A lysine on one strand of the target, a fimbrial protein from Enterobacterales, is the landmark of this site. The starting nanobody meets it with a salt bridge from an aspartate, a hydrogen bond from a tyrosine and packing from a leucine.

Target: MSDDDTQKKIYLSGLRFSSIETLGRSDMQPFKLDIMDCSTMALNKTIKITLNTQNIETHNGINYLKTTGESNVLLALTDSRGKELELNTTIDVSTVTESGKGSVNTLLFGVYAQKPFSTRLKTGGFSSTVTFNLDYQ

Starting nanobody: QVQLVESGGGLVQSGDSLRLSCTASGRIFSIALMGWYRQAPGKRRELVADIYNYGNTDYADSVKGRFTISRDNTKDTVYLQMNSLKPEDTAVYYCNAFVFGEPPGYWGKGTQVTVSS

Predicted structure:
Amino acid sequence: MSDDDTQKKIYLSGLRFSSIETLGRSDMQPFKLDIMDCSTMALNKTIKITLNTQNIETHNGINYLKTTGESNVLLALTDSRGKELELNTTIDVSTVTESGKGSVNTLLFGVYAQKPFSTRLKTGGFSSTVTFNLDYQ
Amino acid sequence: QVQLVESGGGLVQSGDSLRLSCTASGRIFSIALMGWYRQAPGKRRELVADIYNYGNTDYADSVKGRFTISRDNTKDTVYLQMNSLKPEDTAVYYCNAFVFGEPPGYWGKGTQVTVSS
């Protein structure tokens, strides 16, 4: 199921700027995406995701989302185990385990805020946007 | 492994309240979020409410202002307080939990809520 026009807002209400300053990053916050009523033809297929954005900063092989707003934190998106996700590349994230009317296939991800690498940390509000595409193989 | 036990369903009148509970056992310190879905006969399963380990909550629009999800911070137990129940809330309510590092998530067996007019 492609979801190019769907938007999901994720609020990072558990962040501690003191932790970002002291430890270099925040704790990971989970978030989920529900795929409802997946096609019966998709059962047992691999769920693939591409996370598209132009606003990235890469450091030591990790892609971070740049943010806008008063803060200059970077954001890392992760899988359910805390492993940072590749951006702008198709990755395998799960398998369709239920299909048809009433089915729910849930993808669990994480996000954490990263202290900027080349500038002083600024506190305040921030946001970032990424477009995702789902596919099945 | 996580086991989920739901309770609190039943038959009530329109306008009544019910409180559902769901207790997780097993690897309870790793749970990322817990929540409730519901499914009425002939309808899609839909999210009702969930609560993340940081305390954030989400609600379906159809229940906002009437239902409240909460958790007992001494246990991995979540509650769904359902006020001002309507016949349209009639469904099987399923508890759901997701554990860090363990996709897929866990589902309870469901509890029936029936609201008569």
């Amino acid at each position: 199921m492609s979801d190019d026009d769907t938007q999901k807002k994720i609020y990072l209400s558990g962040l501690r700027f003191s932790s970002i300053e002291t430890l270099g990053r925040s704790d990971m916050q989970p978030f989920k995406l529900d795929i409802m009523d997946c096609s019966t033809m998709a059962l047992n297929k691999t769920i693939k995701i591409t996370l598209n954005t132009q606003n990235i900063e890469t450091h030591n092989g990790i892609n971070y989302l740049k943010t806008t707003g008063e803060s200059n934190v970077l954001l890392a998106l992760t899988d359910s185990r805390g492993k940072e996700l590749e951006l702008n590349t198709t990755i395998d994230v799960s398998t369709v385990t239920e299909s048809g009317k009433g089915s729910v296939n849930t993808l669990l991800f994480g996000v954490y805020a990263q202290k900027p690498f080349s500038t002083r940390l600024k506190t305040g509000g921030f946001s970032s946007t990424v477009t995702f595409n789902l596919d099945y193989q | 492994q996580v086991q989920l036990v739901e309770s609190g369903g039943g038959l009530v009148q329109s306008g009544d309240s019910l409180r559902l509970s769901c207790t997780a056992s097993g690897r309870i310190f790793s749970i990322a979020l817990m929540g409730w879905y519901r499914q009425a006969p002939g309808k899609r399963r839909e999210l009702v409410a969930d609560i993340y380990n940081y305390g954030n909550t989400d609600y379906a629009d159809s229940v906002k202002g009437r239902f409240t999800i909460s958790r007992d911070n001494t246990k991995d137990t979540v509650y769904l307080q359902m006020n001002s129940l309507k016949p349209e809330d009639t469904a099987v309510y399923y508890c759901n939990a997701f554990v860090f590092g363990e996709p897929p998530g866990y589902w309870g067996k469901g509890t029936q809520v029936t609201v008569s007019s």

Every structure and binding outcome here is predicted by computation, not measured. Numbering runs sequentially along each chain rather than by an antibody scheme, which makes that lysine target K32. Each swap is made in the binder and compared with the working design, meaning the best sequence so far.

## Round 1: F98W

Binder F98, in CDR3, rests against target T106. With F98W, the complex is predicted to be looser than with the starting design. The variant cannot be placed reliably on the target, so there are no new contacts to read. The larger indole may simply not fit, and the swap is dropped.

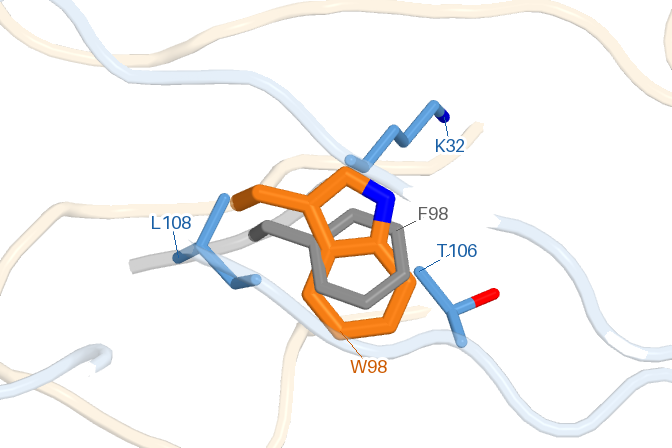
F98W beside target K32, T106 and L108, with the old side chain in gray, the new one in orange and target residues in blue. Here and below, any dashes link polar atoms that lie close in one sampled model; the text follows the consensus of the predictions, so the two can differ.

## Round 2: V99I

Next along CDR3, V99 only grazes target L108. V99I is expected to be neutral for binding, and the valine stays. Isoleucine makes the same marginal contact, suggesting that its extra carbon has little to press against. Elsewhere, binder R45 gains a salt bridge to target E98 and binder F100 reaches target S80, without evident benefit.

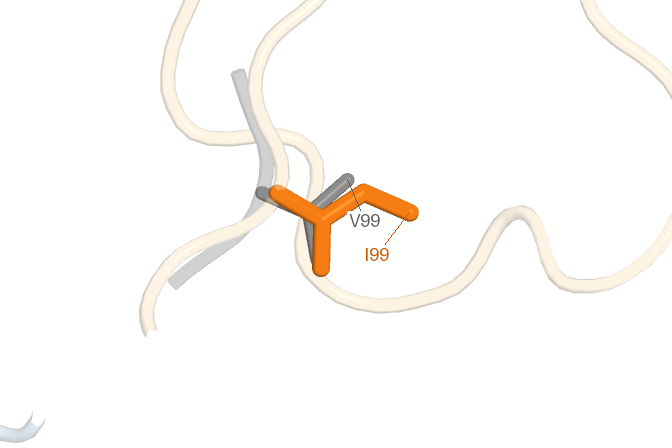
V99I, with no target residue near enough to be drawn.

## Round 3: F98L

This swap replaces the ring lying against target T106 with a branched aliphatic side chain. The F98L variant is predicted to bind far more tightly, and it becomes the working design.

Leucine keeps target T106 and adds K32 and L108, although binder Y54 loses its hold on target M28. Its shape probably nests among the threonine, the leucine and the lysine's hydrocarbon stem better than a flat ring does.

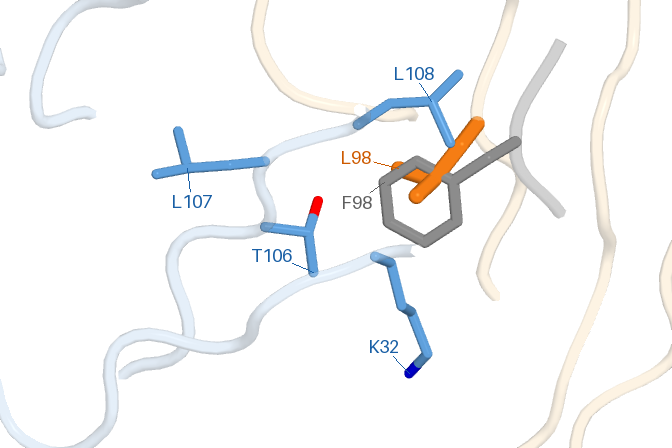
F98L with target K32, T106, L107 and L108.

## Round 4: F100L

Binder F100, also in CDR3, lies against target M28 and P30. The complex bearing F100L is modelled as looser than with the working design, so F100 stays.

Leucine keeps both contacts and adds target S80, L108 and G110, but the binder shifts. Binder Y37 loses its hydrogen bond and packing with target D34, and binder A32 leaves target L108. Those losses plausibly outweigh the gains.

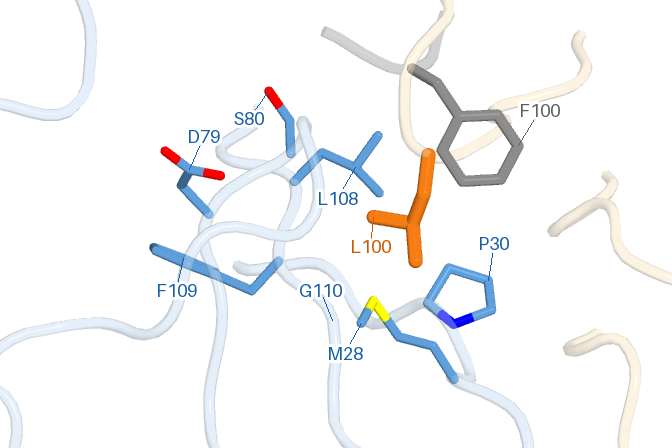
F100L among target residues including M28, P30, S80, L108 and G110.

## Round 5: L98Y

Binder L98 sits against target K32, T106 and L108. L98Y is predicted to be very detrimental to binding and is not kept. Tyrosine contacts and hydrogen-bonds to target T106 but gives up K32 and L108, while binder P104 comes off target T97. The new polar bond seems poor compensation for the leucine's fit.

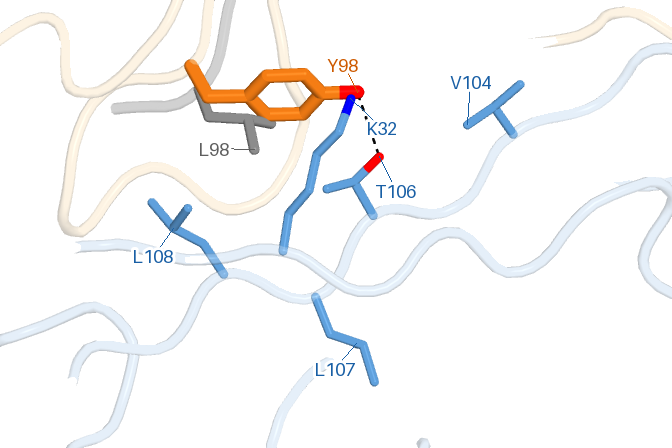
L98Y with target K32, V104, T106, L107 and L108.

## Round 6: L98A

Here the same leucine, spanning target K32, T106 and L108, becomes alanine. The L98A variant is expected to bind less tightly, so L98 remains. The methyl group scarcely reaches target T106, and binder P104 again loses target T97. Apparently leucine does more than relieve crowding from a ring: it also fills space.

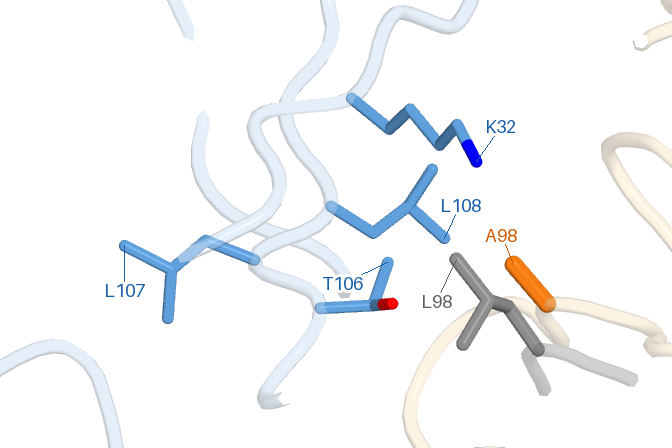
L98A with target K32, T106, L107 and L108.

## Round 7: P104L

Binder P104, late in CDR3, touches target T97. With P104L the complex is predicted to be much tighter, and the swap joins F98L in the working design.

Leucine covers target S94, N105 and L107 as well as T97. Binder N96 now contacts and hydrogen-bonds to target T106, and binder L98 reaches target L107. In exchange, binder Y52 leaves target F31, and binder G101 loses some hydrogen bonding to target S80 and R81. Longer nonpolar reach probably drives the gain, perhaps helped by lifting proline's backbone constraint.

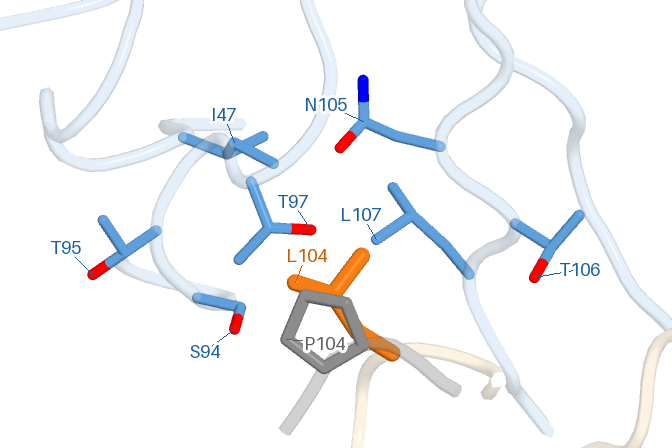
P104L among target residues including S94, T97, N105 and L107.

## Round 8: G101W

In CDR3, G101 still shares a backbone-to-backbone hydrogen bond with target S80. G101W is expected to be strongly detrimental to binding and is discarded. No dependable binding arrangement emerges. An indole could crowd this target loop, but there are no contacts to confirm that.

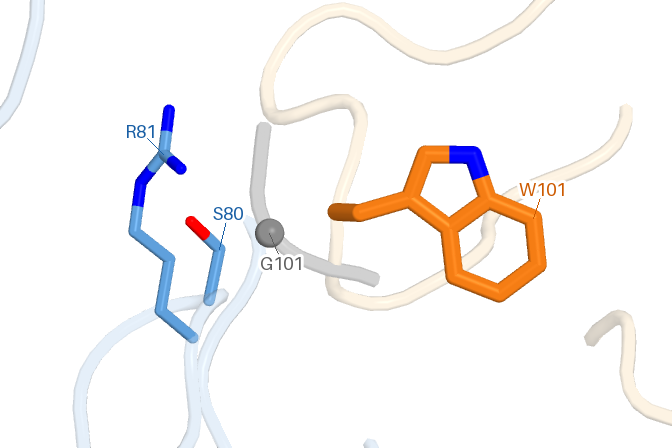
G101W beside target S80 and R81.

## Round 9: P103V

Binder P103, in CDR3, leans on target V93 and S94, and its backbone hydrogen-bonds to that of target L108. The P103V variant is predicted to bind far less tightly, so the proline stays.

Valine keeps all of this and adds target L107, so the local contacts do not explain the drop. Farther off, binder R45 loses its hydrogen bond to target G102, and binder N96 its packing against target T106. Proline's rigidity may help hold the loop in shape.

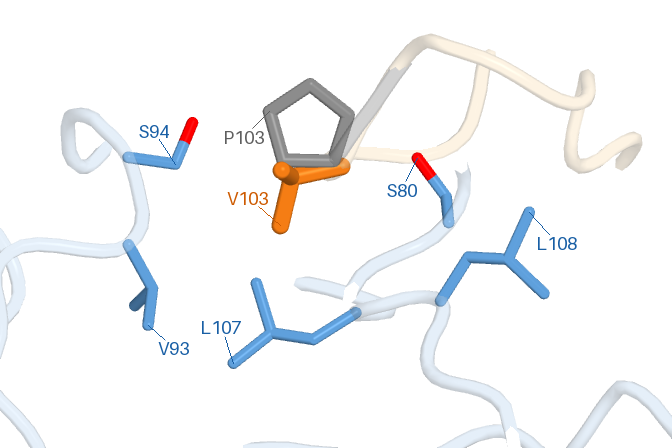
P103V with target S80, V93, S94, L107 and L108.

## Round 10: G101S

This swap puts a small polar side chain on binder G101, the backbone partner of target S80. The complex bearing G101S is modelled as much looser, and glycine is retained.

The backbone bond survives, but packing is lost between binder N96 and target T106, binder L98 and target L107, and binder P103 and target V93. Serine may subtly change how the whole of CDR3 sits.

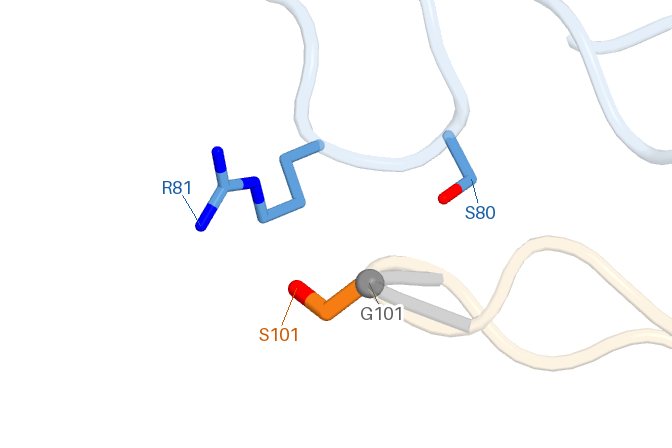
G101S beside target S80 and R81.

## Round 11: L33W

Over in CDR1, L33 rests on target K32. L33W is predicted to be detrimental to binding and is left out. Tryptophan spreads across target P30, F31 and K32, while binder Y54 loses target Q29 and P30. The big ring seems to win its surface at the expense of CDR2.

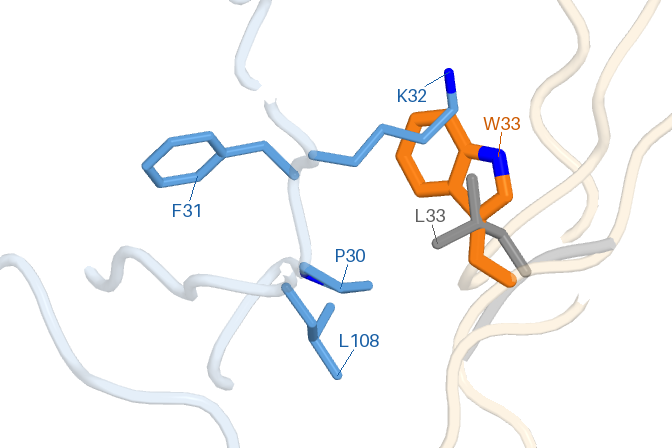
L33W with target P30, F31, K32 and L108.

## Round 12: F100W

The phenyl ring of binder F100, against target M28 and P30, becomes an indole. The F100W variant is expected to bind more tightly, making the working design F98L+F100W+P104L.

Tryptophan holds the old contacts and extends to target Q29, S80, L108, F109 and G110. Binder N53 also settles against target P30, though binder L98 loses target L107. A broad, flat side chain probably suits this patch, where the target's glycine leaves room to lie close to the backbone.

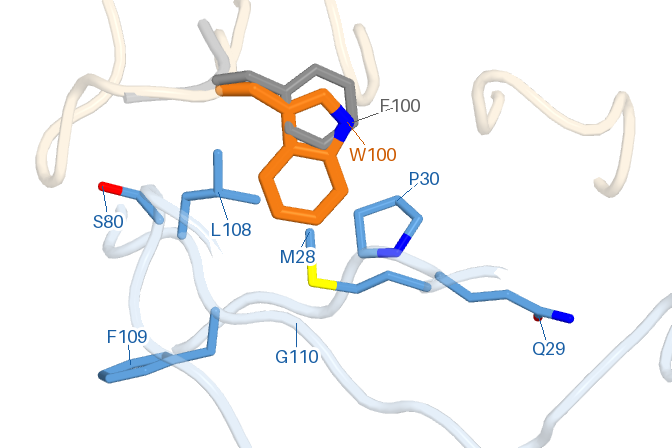
F100W with target M28, Q29, P30, S80, L108, F109 and G110.

## Round 13: L98Y

With binder W100 and L104 in place, L98 still contacts target K32, T106 and L108. In this background, the complex bearing L98Y is predicted to be far looser, and leucine stays.

Tyrosine hydrogen-bonds to target T106 and this time touches L108 too, but again misses K32. Binder N96 loses its grip on target T106, and binder E102 its backbone hydrogen bond to target S80. A similar result in both backgrounds suggests a poor local fit for the ring.

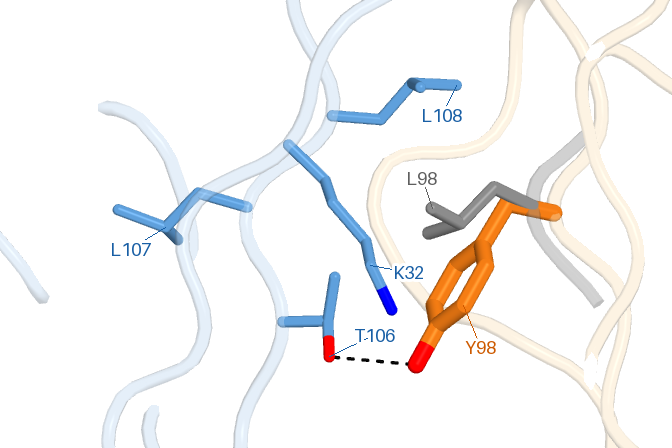
L98Y with target K32, T106, L107 and L108.

## Round 14: G105S

Binder G105, near the end of CDR3, hydrogen-bonds through its backbone to target T106. G105S is expected to be detrimental to binding and is not carried forward.

Serine only brushes target T106, and that hydrogen bonding disappears. So do the backbone bond from binder P103 to target L108 and the contacts of binder N96 with target T106. Despite some new contacts elsewhere, a side chain here seems to pry CDR3 off the target strand.

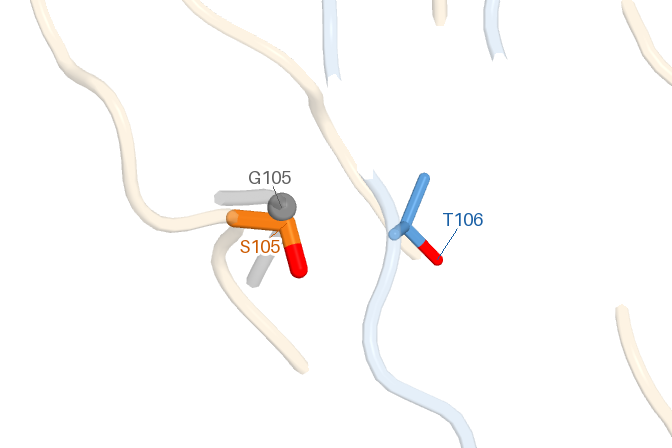
G105S beside target T106.

## Round 15: Y52R

In CDR2, Y52 lies against target P30. The Y52R variant is predicted to bind about as tightly as the working design, which keeps its tyrosine. Arginine still covers target P30 and adds a hydrogen bond to its backbone, but binder N53 and Y54 both lose that proline. Gain and loss may roughly cancel.

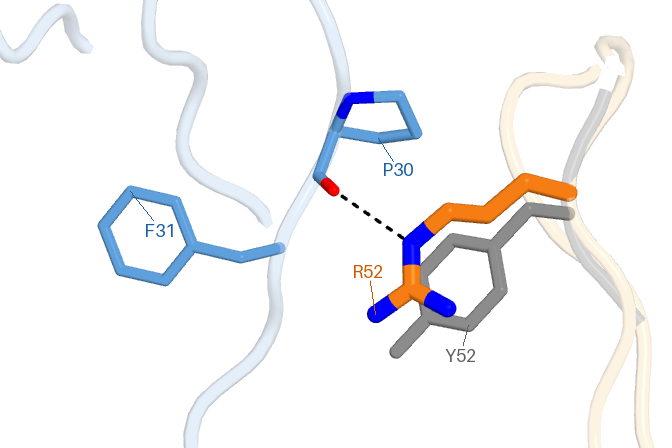
Y52R beside target P30 and F31.

## Round 16: N56G

Binder N56, also in CDR2, hydrogen-bonds to target S13. With N56G, the modelled complex is about as tight as before, and the swap is not adopted. Glycine makes no lasting contact with the target. The lost bond is presumably worth little, as often happens where water can stand in for a polar partner.

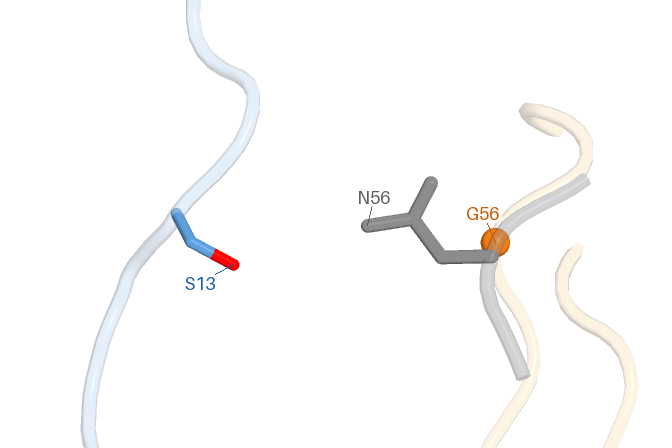
N56G beside target S13.

## Round 17: W100P

Binder W100 covers target M28 through P30, S80, and L108 through G110. W100P is predicted to be severely detrimental to binding, so tryptophan stays. Proline only skims target S80 and L108, and binder N53 leaves target P30. Losing the aromatic surface is the probable cause, and proline may also distort the loop.

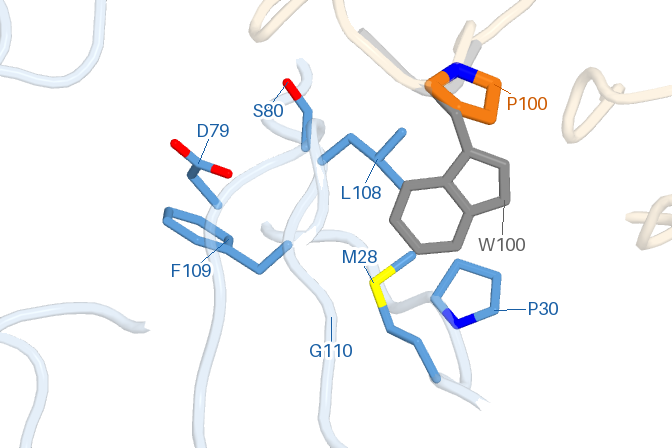
W100P among target residues including M28, P30, S80, L108 and G110.

## Round 18: G101A

This swap adds a methyl group to binder G101, whose backbone pairs with target S80. The G101A variant is expected to bind about as tightly as the working design, which stays unchanged.

Alanine preserves the backbone bond, so glycine does not appear essential. The trouble with serine and tryptophan may come from what they carry beyond the first side-chain carbon, though the contacts do not show why a hydroxyl should cost so much.

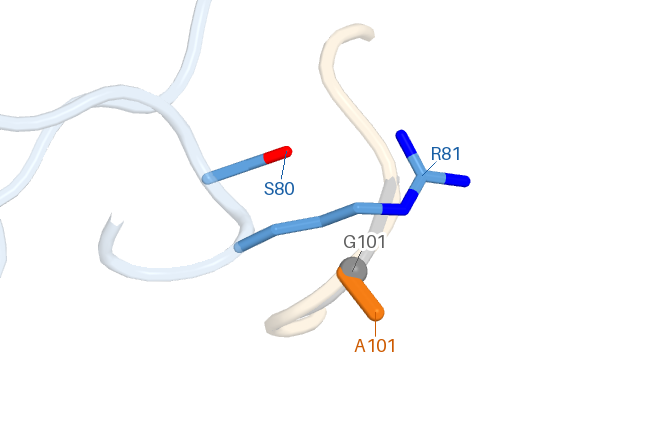
G101A beside target S80 and R81.

## The resulting design

The best design overall is F98L+F100W+P104L. It is predicted to bind far better than the starting nanobody, and its interface is modelled with confidence.

Final nanobody: QVQLVESGGGLVQSGDSLRLSCTASGRIFSIALMGWYRQAPGKRRELVADIYNYGNTDYADSVKGRFTISRDNTKDTVYLQMNSLKPEDTAVYYCNALVWGEPLGYWGKGTQVTVSS

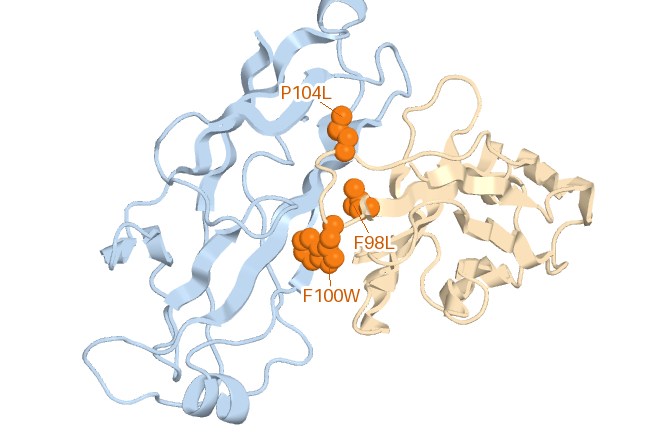
The whole final complex, with the target in pale blue, the binder in pale orange and the side chains that differ from the start as orange spheres.

## What this target wants

The predictions favor a CDR3 whose backbone pairs with the target strand at T106 and L108, with well-fitted hydrophobic side chains around it. Binder position 98 does best with leucine against target K32, T106 and L108. Position 100 favors a broad aromatic, tryptophan, reaching from target M28 to G110, and position 104 favors leucine over target S94, T97, N105 and L107.

They also favor keeping binder P103 and G105, which make the backbone pairing, and glycine or alanine at 101. Binder Y37 and D50 meet target K32 at both start and finish, and binder R44 pairs with target D37, though no swap tests these. In CDR2, Y52R and N56G each look tolerable.

On the binder, the predictions argue against aromatics or alanine at 98, leucine or proline at 100, serine or tryptophan at 101, valine at 103, serine at 105 and tryptophan at 33. Extra contacts at the swapped residue do not ensure tighter predicted binding, so check what the rest of the interface gives up.